# Minibinder variants against leucine-responsive regulatory protein

Target, leucine-responsive regulatory protein: MDTQTAGPLFNLTEKDRQLLGLLQANAREPTASLARKLEVSRSSVQERITRLEKAGVITGYSVRIDQNRLQQTINCFTMTSCTNKSYTDVMTSLRKMDSVQAVYAVSGESDFIIHLATPTLSELNAELTRINMIKGVAHTASHIVMETKFSRKLTV

Starting binder: SSPFAKRALREMQKKMRKLADKSYDEVIKAFRKYVKKVAKALKKNGETRAANRVERKLNEAADWLKKQIKEGVVKDSALLVNLLNILIGEFIS

The two are predicted to dock like this:
Amino acid sequence: MDTQTAGPLFNLTEKDRQLLGLLQANAREPTASLARKLEVSRSSVQERITRLEKAGVITGYSVRIDQNRLQQTINCFTMTSCTNKSYTDVMTSLRKMDSVQAVYAVSGESDFIIHLATPTLSELNAELTRINMIKGVAHTASHIVMETKFSRKLTV
Amino acid sequence: SSPFAKRALREMQKKMRKLADKSYDEVIKAFRKYVKKVAKALKKNGETRAANRVERKLNEAADWLKKQIKEGVVKDSALLVNLLNILIGEFIS
């Protein structure tokens, strides 16, 4: 939960938007370089970053990793239908599963789409079996990702 | 998918479960044979578009699983059968 700001939206100035774009391209870009590109002082850059962090607009920083140099992750998207009274209990069970990367409430006949990510197909099979056995799960239909054709990050 | 297609695919899943103790090659060969039989039955029932799609998609999935076997990702035939049945299940739901 966001506990740092009032209201659901934050107004970005144009300089703030440009700063976010630069940090999305290179989170390690030096403050001096950011200041030059944005035509502001180094202290202004730091002040903006601190303000965006405290406001919860910047939620964290991460690295991009070439997963092929480590171990490929098996991804699966599972369309799931629940009995009427079971939604909260099913969600509680799913939150406990580290293999569950995301759950989306969706339109249509299914109640959820579950994004599973596991190191191996054997583990995927075990996790799908576990999901099918959750009390309140009525039906599942699983789509194993054979190849990622492309993916994009949302940009500012 | 139609009730006819769902029944044919569920029967295929039952037959696949009997192959968990067979070699990888035997499982894949049987799977492709069953795909062909299901596609034939669907065409005879007037469901030619469904038949072509089932045949194309399930054979693509078999090709993908053969690659996983060669790369050591699939470790036994029981797992292979379970994965194939998940893929068949995509057409039943």

All structures and binding effects here are computed predictions, not measurements.

## Helix 4 and the C-terminal tail

The first mutant carries E90→S, at a binder helix 4 glutamate that rests against target H143. Benchmarked against the starting design, it ranks far higher for predicted binding and becomes the reference, the design on which further swaps are made. S90 keeps the histidine contact, while binder I86 gains target L128 and binder L79 loses target L121. A small, neutral side chain probably lets the helix seat better.

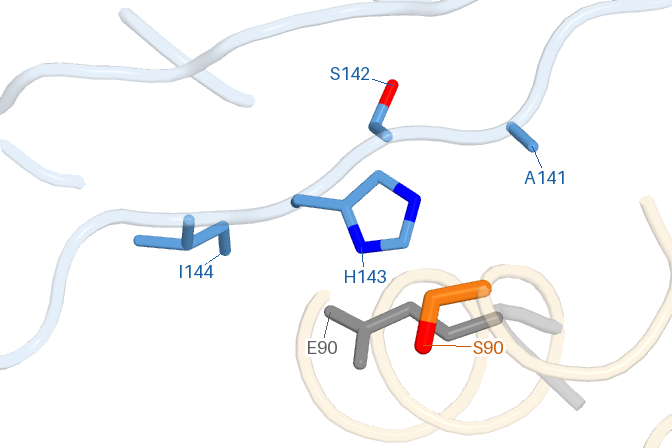
E90→S, with the old side chain in gray, the new one in orange, and target A141, S142, H143 and I144 in blue. Here and below, any dashes link polar atoms that lie close in one sampled model; the discussion ignores those that don't recur across predictions.

A61→M/I86→N changes a helix 3 alanine that grazes target M146 and a helix 4 isoleucine lying against target L128 and I144. The pair leaves a far weaker predicted binder. M61 remains peripheral, and N86 only brushes target N125, L128 and S142. Lost hydrophobic packing is the likely cost, though neither swap is isolated.

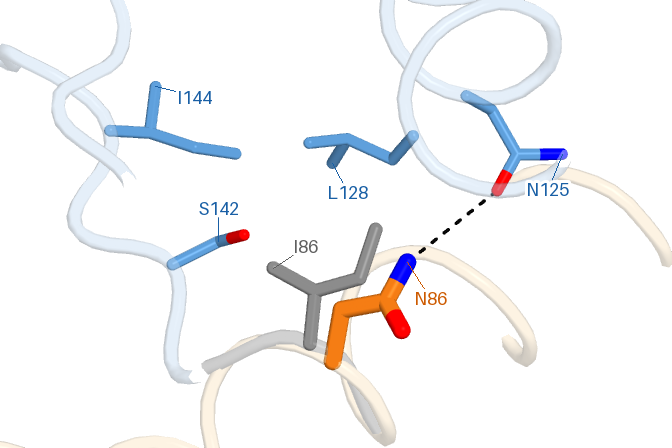
I86→N beside target N125, L128, S142 and I144.

L79→R/S90→Y replaces a helix 4 leucine touching target S122 and N125, and the serine at target H143. With both in place, the binder is expected to bind far worse. It cannot be placed reliably on the target, so its contacts are unknown. Either bulky newcomer could crowd the helix.

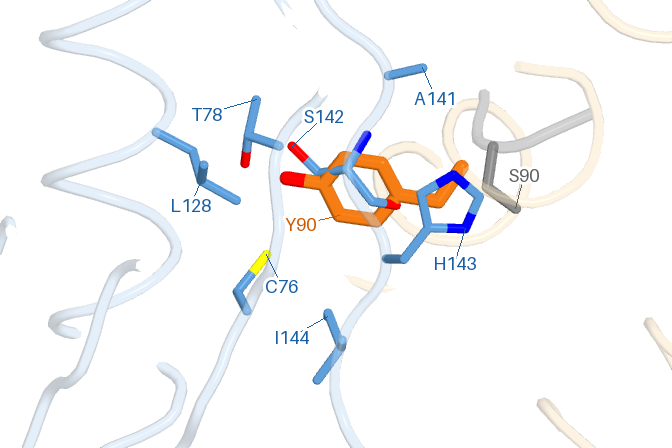
S90→Y, laid onto the earlier design's pose, near target L128, H143 and I144.

S93→Q lengthens the binder's last residue, which skims target H139 and A141. Against the reference, the mutant ranks about equally for predicted binding and is not kept. Q93 hydrogen-bonds to that histidine and leans on the alanine. At a flexible chain end, such contacts may only repay the cost of ordering the side chain.

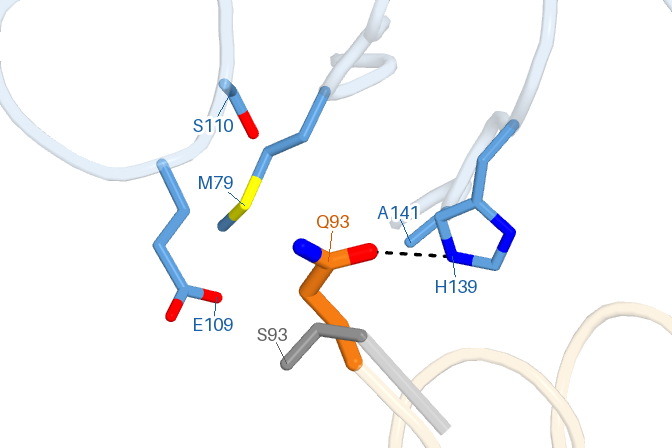
S93→Q beside target H139 and A141.

## Helices 3 and 4 at the hydrophobic patch

Q68→I/I86→N/S90→H alters the helix 3 contact with target L121 and the helix 4 contacts with target L128, I144 and H143. These swaps leave predicted binding far weaker, with no dependable bound arrangement. Blame cannot be assigned, although N86 has now appeared in two poorly ranked mutants.

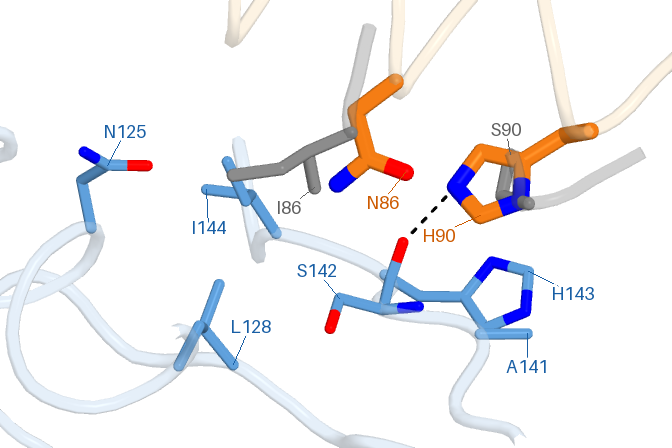
S90→H and I86→N near target L128, H143 and I144.

W64→I replaces a helix 3 tryptophan that nestles against target L121, I144 and M146 and hydrogen-bonds to the backbone of that methionine. With isoleucine there, the binder is modelled to bind far worse. No trustworthy complex emerges. Isoleucine has no side-chain hydrogen-bond donor and is probably too small to span the patch.

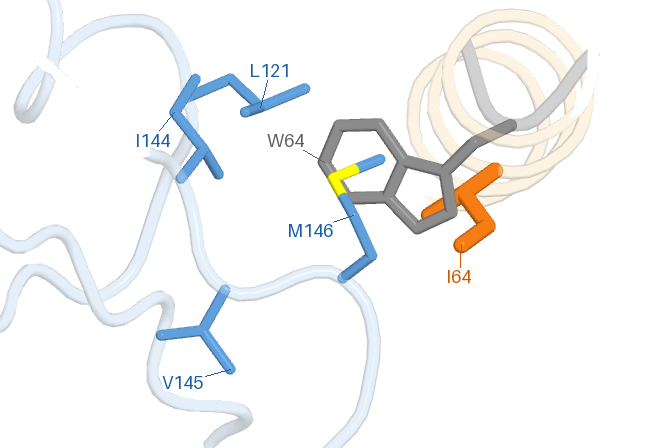
W64→I beside target L121, I144 and M146.

N82→Q/I86→L makes two conservative changes in helix 4, where the asparagine meets target N125 and the isoleucine meets target L128 and I144. Compared with the reference, the mutant ranks far lower for predicted binding. Yet Q82 adds a hydrogen bond to target N125, and L86 keeps both partners and adds target S142. The contacts do not explain the drop.

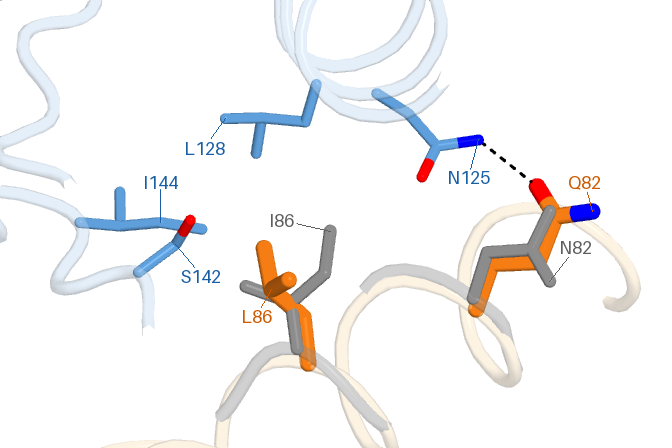
I86→L and N82→Q beside target N125, L128, S142 and I144.

W64→F puts a smaller aromatic ring where tryptophan bridges target L121, I144 and M146. It leaves a weaker predicted binder, though the loss is milder than with isoleucine. F64 retains only the methionine contact, without the hydrogen bond. A phenyl ring seems to supply just part of what the larger indole offers.

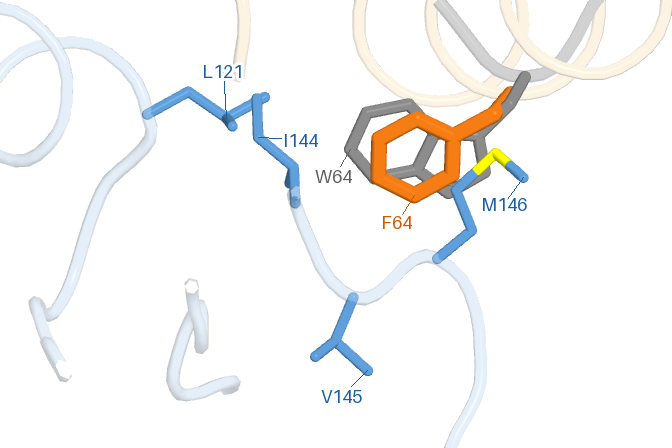
W64→F beside target L121, I144 and M146.

L79→I/S90→D changes the leucine at target S122 and N125 and the serine at target H143. With this pair, the binder is expected to bind far worse. Both positions keep their partners, and D90 adds a hydrogen bond to the histidine. Binder V74 reaches target L121 and binder N82 hydrogen-bonds to target N125, but binder I86 loses target L128. Restored negative charge at 90 or altered branching at 79 may shift the helix unfavorably.

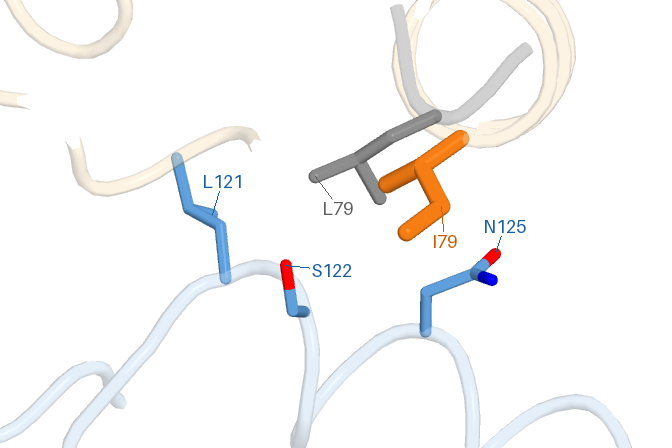
L79→I beside target L121, S122 and N125.

I86→Q changes only the isoleucine lying against target L128 and I144. Set against the reference, it ranks far lower for predicted binding. Q86 still meets the target leucine but loses target I144. A long, flexible amide is probably a poor substitute for a compact, branched side chain on this nonpolar surface.

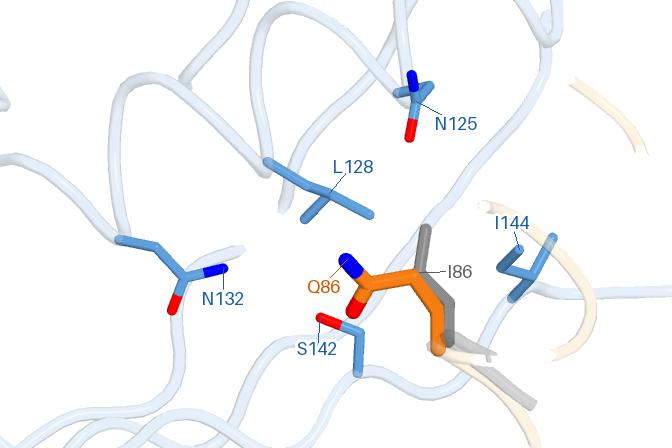
I86→Q near target L128, S142 and I144.

## The connecting loop and the face of helix 4

K75→E/L87→F changes a loop lysine with no lasting target contact and a helix 4 leucine that just reaches target I144. The pair yields a stronger predicted binder and becomes the reference. F87 sits against target I144 and M146, while E75 grazes target S122. Binder E60 also gains target M146, and binder L79 regains target L121. Fuller hydrophobic coverage by the ring is a plausible cause, but the charge reversal may contribute.

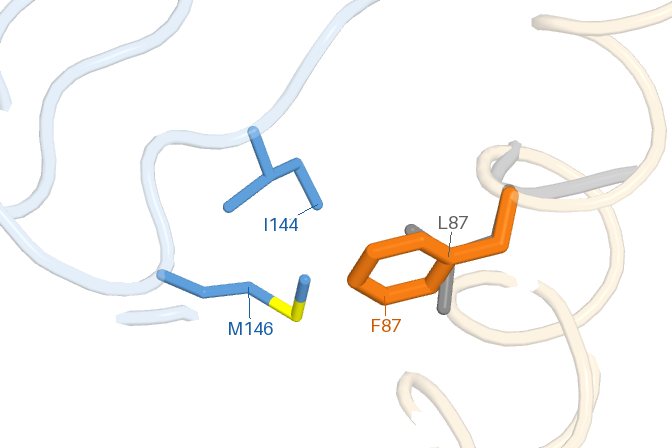
L87→F beside target I144 and M146.

A61→M/E75→A/N82→E changes two residues lightly touching target M146 and S122, respectively, and the asparagine against target N125. With all three, the binder is predicted to bind worse. M61 now presses on target M146 while binder F87 loses it, A75 has no steady partner, and E82 stays at target N125. The new methionine may displace the ring, although the altered charges could also matter.

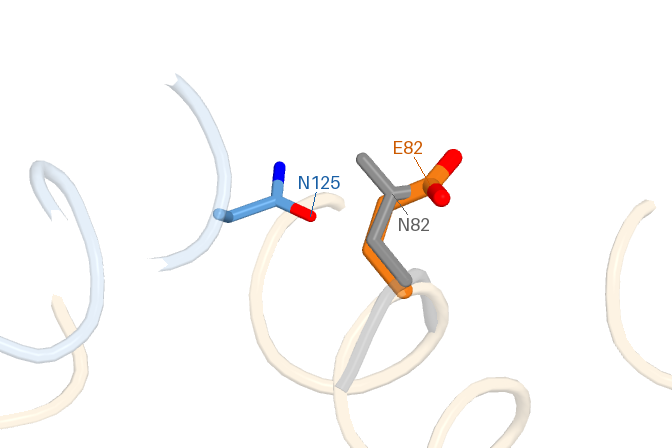
N82→E beside target N125.

V73→M/S77→P/S93→Q changes a loop valine grazing target L121, a helix 4 serine without steady target contact, and the terminal serine near target H139 and A141. The mutant ranks above the reference for predicted binding and replaces it. M73 brushes target Q72 and L121, P77 gains no partner, Q93 rests on target A141, and binder E60 loses target M146. Since S93→Q alone made little difference earlier, the other swaps or the combination probably matter, perhaps through proline stiffening the start of the helix.

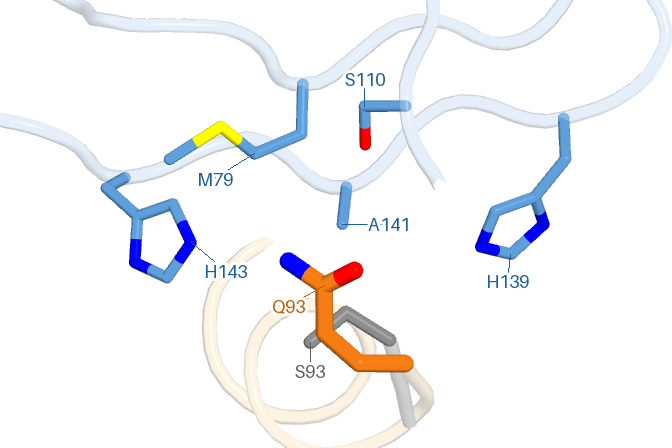
S93→Q near target H139, A141 and H143.

L79→T shortens the leucine that now touches target L121, S122 and N125. The swap weakens predicted binding. T79 keeps the two polar partners but loses the target leucine. Binder M73 gains target I74 and T120 and a backbone hydrogen bond with target L121, while binder I86 loses target L128 and binder I92 loses its backbone hydrogen bond to target H139. Leucine may help position the whole helix.

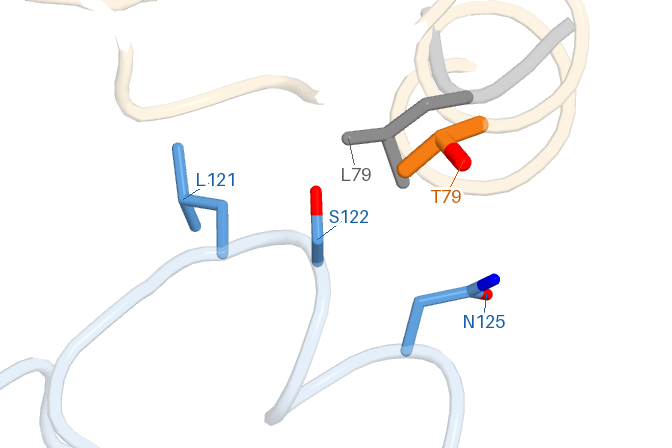
L79→T beside target L121, S122 and N125.

V74→I/I86→T changes a loop valine skimming target L121 and the isoleucine against target L128, S142 and I144. With both in place, the binder is expected to bind about the same, and the reference stands. Binder I74 settles onto target L121, and T86 keeps target S142 and I144. Threonine's β-branched shape may stand in for isoleucine's, or the loop swap may offset a loss.

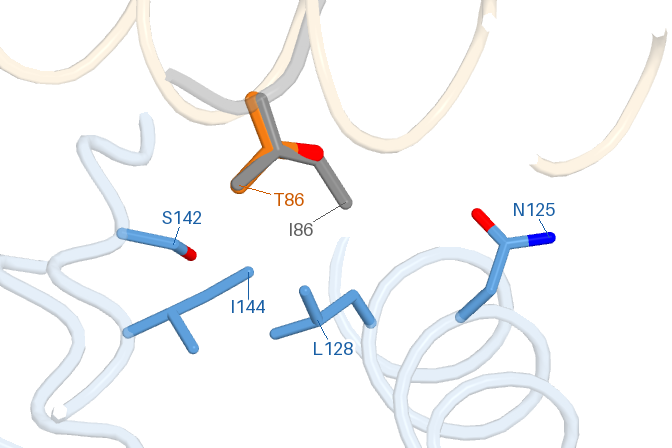
I86→T beside target L128, S142 and I144.

M73→N/F87→H replaces the methionine brushing target Q72 and L121 and the ring against target I144 and M146. The pair leaves an about equally good predicted binder and is not kept. N73 grazes only target L121, while H87 preserves both ring contacts. A flat ring may matter more at 87 than strong hydrophobicity.

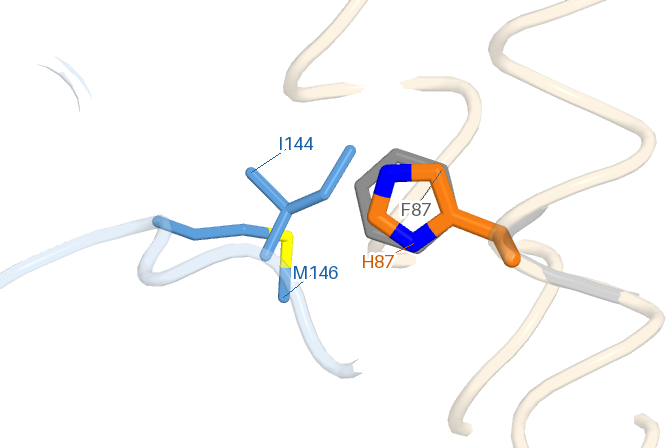
F87→H beside target I144 and M146.

## The whole interface

The best design carries V73→M/K75→E/S77→P/L87→F/E90→S/S93→Q. It ranks far above the start for predicted binding, with a confidently modelled interface.

Its sequence: SSPFAKRALREMQKKMRKLADKSYDEVIKAFRKYVKKVAKALKKNGETRAANRVERKLNEAADWLKKQIKEGMVEDPALLVNLLNIFIGSFIQ

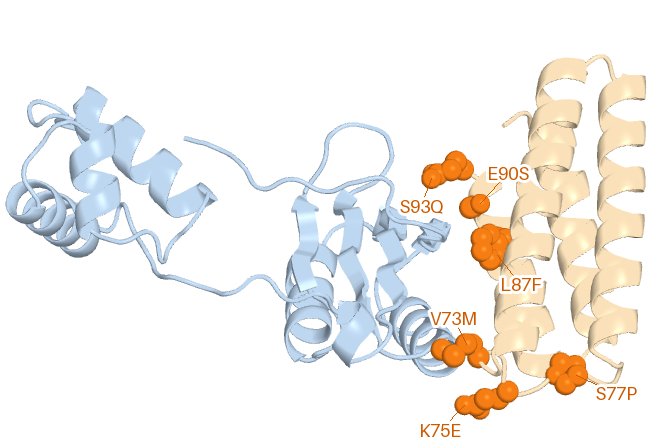
The final complex, with the target in pale blue, the binder in pale orange, and side chains that differ from the start as orange spheres.

The predictions favor a binder that covers the hydrophobic surface formed by target L121, L128, I144 and M146. On helix 3, they favor tryptophan at 64 for its broad ring and its hydrogen bond to the target backbone. On helix 4, they favor leucine at 79, isoleucine or possibly another β-branched residue at 86, probably an aromatic ring at 87, and a small, neutral serine at 90 facing target H143. Binder Q68 and L83 add contact with target L121, binder N82 meets target N125, and the tail reaches target H139 and A141.

They disfavor shrinking binder positions 64 or 79, an amide at 86, and acidic or possibly bulky residues at 90. Extra hydrogen bonds do not reliably improve predicted binding, so close-fitting side-chain shape appears to be the better guide.